User: The target is an Ohr-subfamily peroxiredoxin from Enterococcus: MEKKIYSTTVVNKGGREGATVLPDGSALYDIALPGTKLENGLTDPERLFAAAYSSCFNQALTVAKERFSIAAHSIVSATVDLYEEEDATFSLGVKLSIQMPNVSKKQAELVVKYADRICPYSRALRNNVPVEFEIEN

The starting design is a 63-residue minibinder: MTLREFFRQPEVMAALKRMREALKNLILSLPGPDEGASEAEKRLYDESFERLATVQDMITLGQ

Where do they meet?

Model: On a mostly helical patch of the target, where Phe68, Leu110 and Tyr114 offer nonpolar surface among the positively charged Arg67, Lys105, Lys106, Lys113 and Arg117. The binder presents its second and third helices and the loop between them. All structures and binding effects here are computed, not measured. Each mutant is made from, and compared with, the baseline: the best design so far.

User: The binder's Leu30 hydrogen-bonds through its backbone to target Lys106, Asp34 pairs with Lys105, and Phe49 rests on Leu110, Lys113, Tyr114 and Arg117. Do p.Leu30Gln, p.Asp34Glu and p.Phe49Tyr together reduce affinity?

Model: Yes, predicted affinity drops. Gln30 keeps the backbone bond, but Glu34 loses the salt bridge while staying near the target's like-charged Glu109, and Tyr49 loses Arg117. Either loss could contribute.

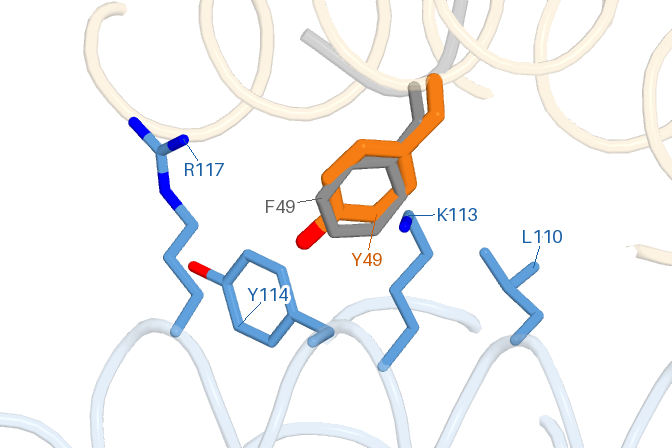
p.Phe49Tyr beside target Leu110, Lys113, Tyr114 and Arg117, with the old side chain gray, the new one orange and target residues blue. Here and below, any dashes link polar atoms that lie close in one sampled model; the text counts only contacts that most of the models share.

User: Ala53, in the binder's third helix, lies against target Arg117. Is p.Ala53Val worth it?

Model: Probably, yes; a gain in binding is predicted. Val53 packs against the target's Tyr114 instead, and its compact, branched side chain plausibly covers nonpolar surface that alanine cannot reach. This becomes the baseline.

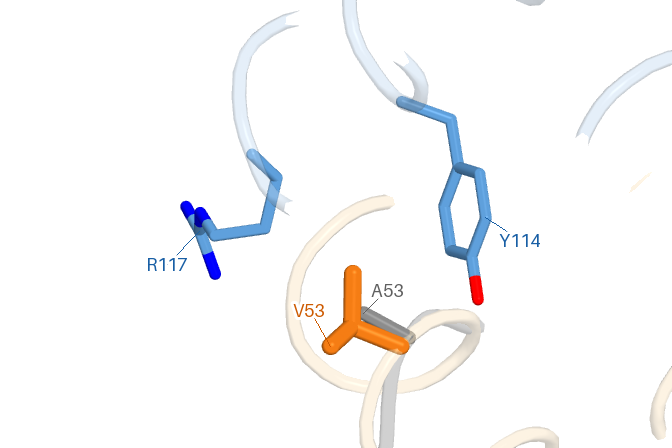
p.Ala53Val with target Tyr114 and Arg117.

User: In the binder's second helix, Lys24 lies against target Phe68 and hydrogen-bonds to its backbone, while Ala22 and Asn25 make no lasting contact. Would p.Ala22Met, p.Lys24Ser and p.Asn25Asp be a gain or a loss?

Model: A large predicted loss. Ser24 only grazes the target's Leu110, and the other two still make no lasting contact. Serine is probably too short to hold Phe68, though its effect isn't isolated.

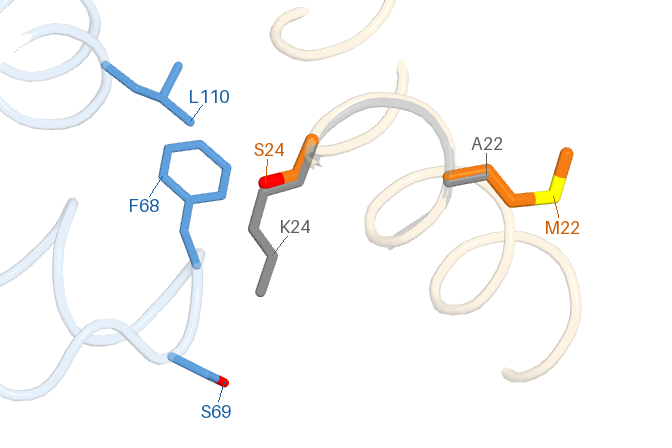
p.Lys24Ser and p.Ala22Met with target Phe68, Ser69 and Leu110.

User: The binder's Gly32 brushes target Lys106 and Glu109, Asp46 brushes Lys113, and Val53 sits on Tyr114. Do p.Gly32His, p.Asp46Gln and p.Val53Tyr impair binding?

Model: Yes, predicted binding is severely impaired. His32 hydrogen-bonds to Glu109, Gln46 loses touch, and Tyr53 spreads across Phe68, Lys113, Tyr114 and Arg117. Meanwhile the binder's Leu28 loses Leu110, Tyr45 loses Lys113 and Phe49 loses Tyr114. The added bulk may displace existing packing.

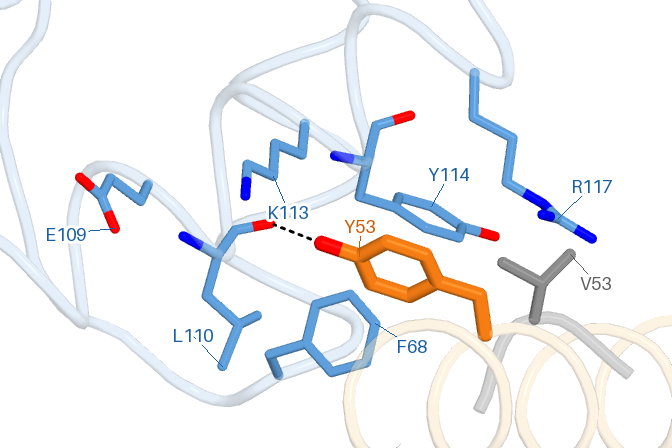
p.Val53Tyr amid target Phe68, Glu109, Leu110, Lys113, Tyr114 and Arg117.

User: In the binder's third helix, Glu41 and Lys42 have no steady partner, and Thr60 skims target Arg67. After p.Glu41Asp, p.Lys42Met and p.Thr60Ser, how well does it bind?

Model: Better than before, by prediction. Ser60 still skims Arg67 and the others remain without partners, so the contacts don't explain the gain. All three join Val53 in the baseline.

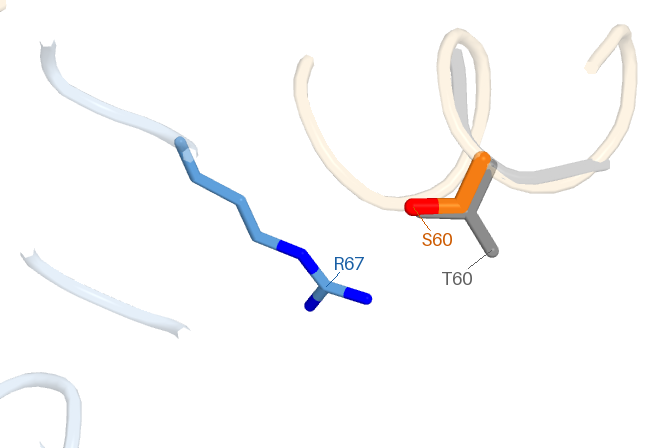
p.Thr60Ser near target Arg67.

User: The binder's Asp34 pairs with target Lys105, Glu50 pairs with Arg117, and Leu52 touches Phe68 and Leu110. Do p.Asp34His, p.Glu50Leu and p.Leu52Ile reduce affinity?

Model: Yes, predicted affinity falls sharply, and the binder has no reliable placement. Removing acids that face positive charges is a likely cost, and isoleucine's different branching may also fit poorly.

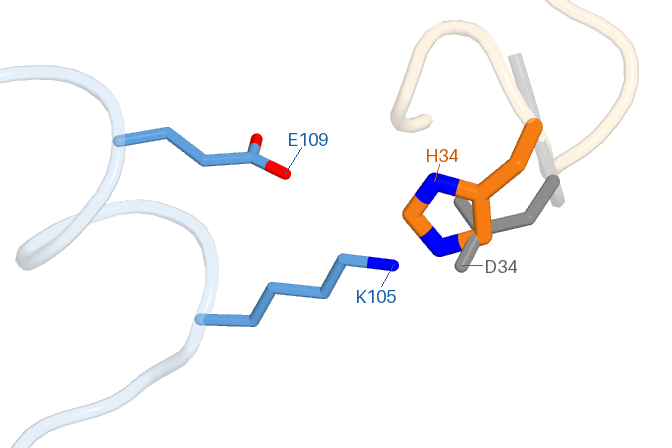
p.Asp34His laid onto the baseline's pose, with target Lys105 and Glu109.

User: The binder's Arg20 hydrogen-bonds to the backbone of target Arg67 and leans on Phe68. Is p.Arg20Asn worth making?

Model: Probably not; binding is predicted to fall. Asn20 keeps the hydrogen bond but leaves Phe68, and new contacts from the binder's Gln56 and Ser60 don't compensate. Arginine's long side chain seems to matter as a packing surface.

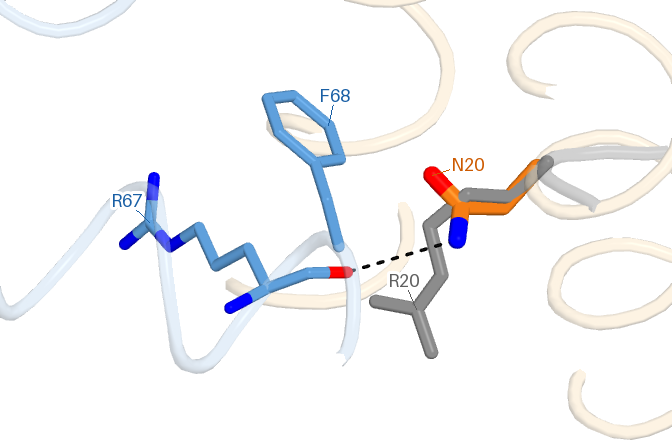
p.Arg20Asn with target Arg67 and Phe68.

User: Gln56, in the binder's third helix, rests against target Arg67. Would p.Gln56Tyr be a gain or a loss?

Model: A heavy loss is predicted. Tyr56 keeps Arg67 and adds Tyr114, but the binder's Arg20 loses both Arg67 and Phe68, and Lys24's hydrogen bond moves from the Phe68 backbone to that of Arg67. The ring probably nudges the second helix out of place.

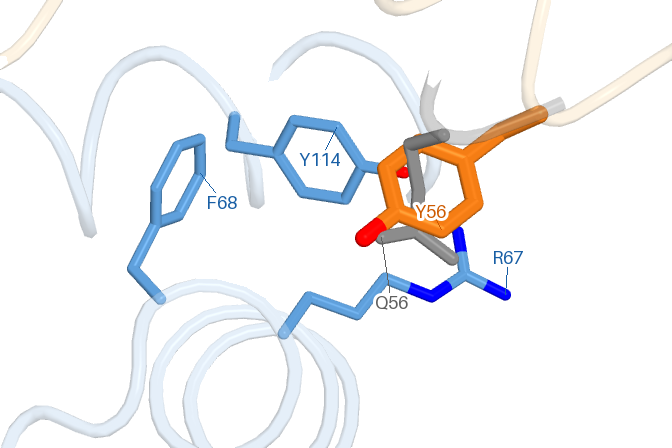
p.Gln56Tyr with target Arg67, Phe68 and Tyr114.

User: Glu35, in the binder's loop, forms a salt bridge with target Lys106. Does p.Glu35Asp impair binding?

Model: No, predicted binding is left essentially intact. Asp35 keeps the bridge, suggesting that either acid can reach this flexible lysine. The baseline retains Glu35.

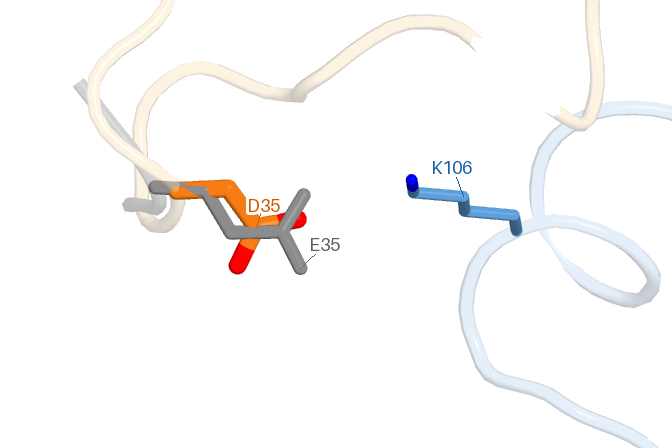
p.Glu35Asp beside target Lys106.

User: Back to the binder's Leu30, whose backbone bonds to target Lys106. After p.Leu30Trp alone, how well does it bind?

Model: Probably less well, the predictions say. The backbone bond survives and the binder's Asp46 gains a salt bridge to Lys113, so the contacts don't account for the drop. The large ring may sit awkwardly in the loop.

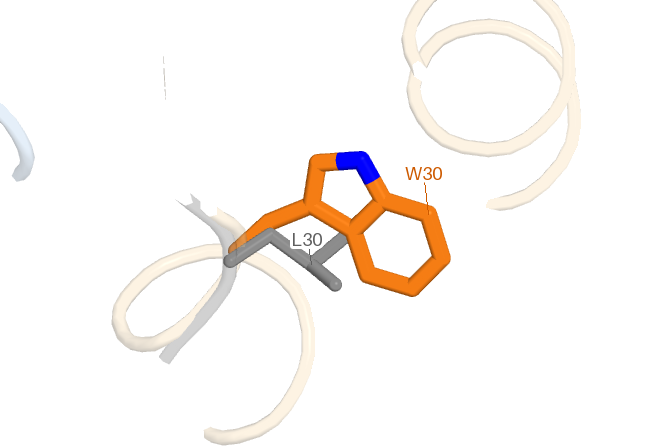
p.Leu30Trp, with no target residue close enough to draw.

User: The binder's Ser29 and Pro31 just graze target Lys106, and Leu52 meets Phe68 and Leu110. Do p.Ser29Pro, p.Pro31Val and p.Leu52Lys reduce affinity?

Model: Yes, predicted affinity drops steeply, with no convincing bound arrangement. Lys52 would push a charge against nonpolar residues on an already positive patch, and relocating proline could distort the helix end and loop.

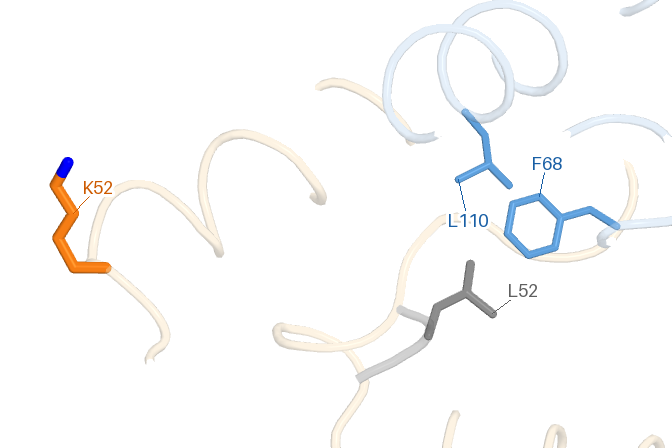
p.Leu52Lys laid onto the baseline's pose, with target Phe68 and Leu110.

User: What about p.Leu30Ile, at that same backbone bond to target Lys106? Worth it?

Model: Not for binding; little change is expected. Ile30 keeps the bond, as glutamine and tryptophan do. A side chain of leucine's size and character seems to be tolerated. Leu30 stays.

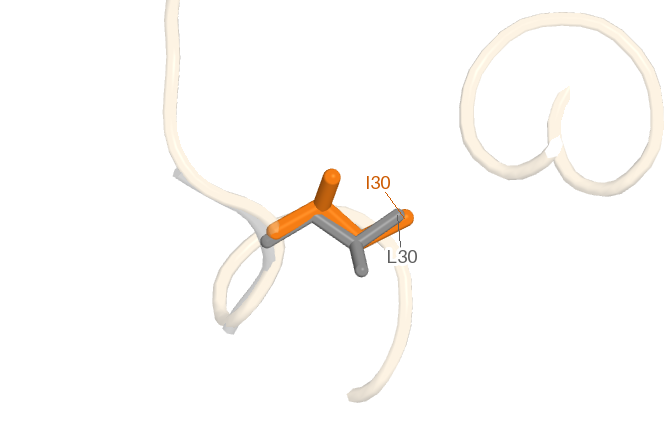
p.Leu30Ile, with no target residue near enough to show.

User: The binder's Phe49, Leu52 and Val53 together cover target Phe68, Leu110, Lys113, Tyr114 and Arg117. Would p.Phe49Val, p.Leu52Tyr and p.Val53Lys be a gain or a loss?

Model: A major predicted loss, leaving the binder's position uncertain. Shrinking one side chain, enlarging another and adding positive charge probably spoils the central packing, though their shares can't be separated.

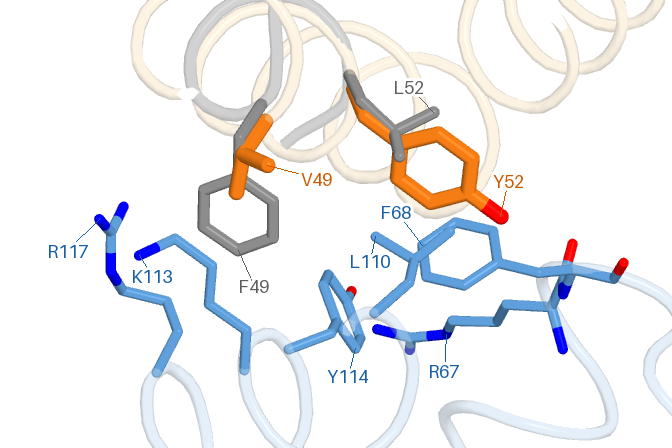
p.Phe49Val and p.Leu52Tyr laid onto the baseline's pose, facing target Arg67, Phe68, Leu110, Lys113, Tyr114 and Arg117.

User: The binder's Glu35 pairs with target Lys106, Leu52 contacts Phe68 and Leu110, and Gln56 contacts Arg67. Do p.Glu35Phe, p.Leu52Phe and p.Gln56Arg impair binding?

Model: Yes, predicted binding is badly impaired, and no dependable complex emerges. Phe35 cannot form a salt bridge, Phe52 may crowd its neighbors, and Arg56 could repel Arg67.

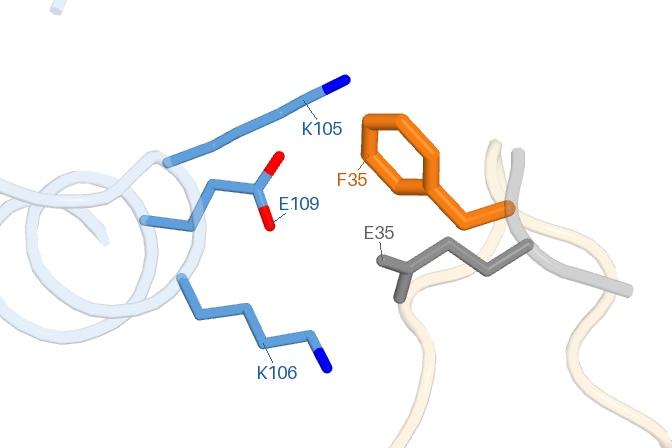
p.Glu35Phe laid onto the baseline's pose, with target Lys105, Lys106 and Glu109.

User: The binder's Leu28 nestles against target Lys106, Gln107 and Leu110, Leu30's backbone binds Lys106, and Phe49 spans Leu110, Lys113, Tyr114 and Arg117. After p.Leu28Gln, p.Leu30Trp and p.Phe49Met, how well does it bind?

Model: Far less well, by prediction, with no trustworthy fit. Trp30 is already unfavorable alone, and making position 28 polar while removing the ring at 49 may weaken the packing around Leu110.

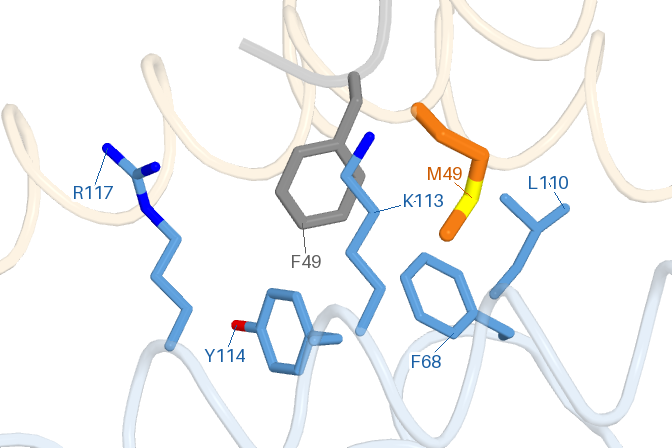
p.Phe49Met with target Phe68, Leu110, Lys113, Tyr114 and Arg117.

User: The binder's Ile27 touches target Leu110, Leu28 touches Lys106, Gln107 and Leu110, and Gly32 skims Lys106. Do p.Ile27Phe, p.Leu28Arg and p.Gly32Glu reduce affinity?

Model: Yes, predicted affinity is greatly reduced, and how the binder would sit is unclear. Arg28 would bring positive charge beside Lys106, Phe27 may be too bulky, and losing glycine could strain the loop.

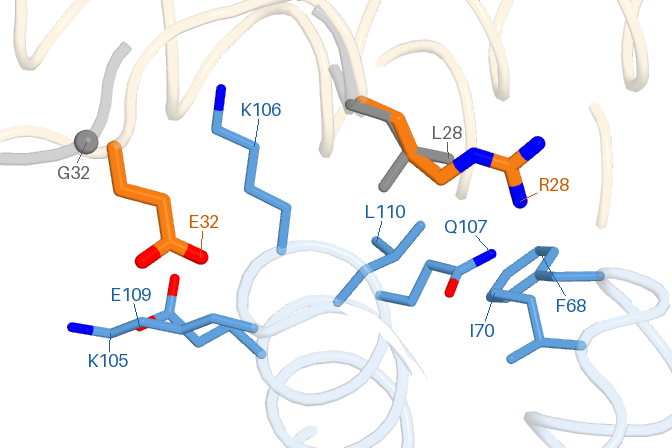
p.Leu28Arg and p.Gly32Glu laid onto the baseline's pose, near target Phe68, Lys105, Lys106, Gln107, Glu109 and Leu110.

User: Which design comes out best?

Model: The one carrying p.Glu41Asp, p.Lys42Met, p.Ala53Val and p.Thr60Ser. It is predicted to bind far better than the starting design, with a confidently modelled interface.

Its sequence is: MTLREFFRQPEVMAALKRMREALKNLILSLPGPDEGASEADMRLYDESFERLVTVQDMISLGQ

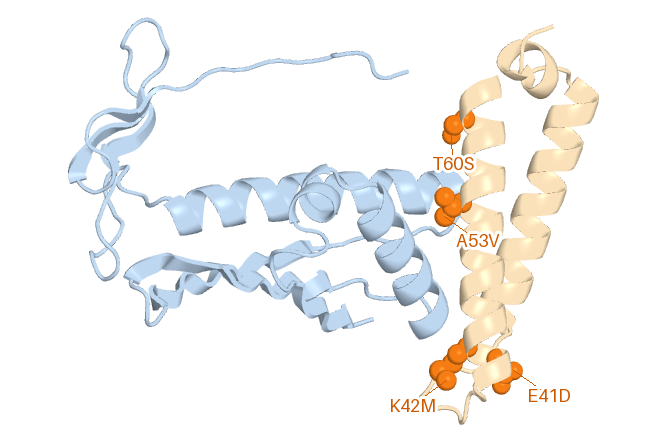
The whole final complex, target pale blue and binder pale orange, with side chains that differ from the start as orange spheres.

User: So what does this target want from a binder?

Model: The predictions favor a snug nonpolar center: binder Ile27, Leu28, Phe49 and Leu52 around target Leu110, and Val53 against Tyr114. Target Phe68 appears to suit long side chains that both pack and hydrogen-bond nearby, as binder Arg20 and Lys24 do. At the edges, the favored design sets acids at 34, 35 and 50 opposite target Lys105, Lys106 and Arg117, with aspartate or glutamate serving at 35.

They disfavor tryptophan at binder position 30, tyrosine at 56 and asparagine at 20. Removing those acids or adding charge or large rings to the center also looks risky, although that evidence comes from combined mutations. Above all, they disfavor new contacts made at the expense of existing packing.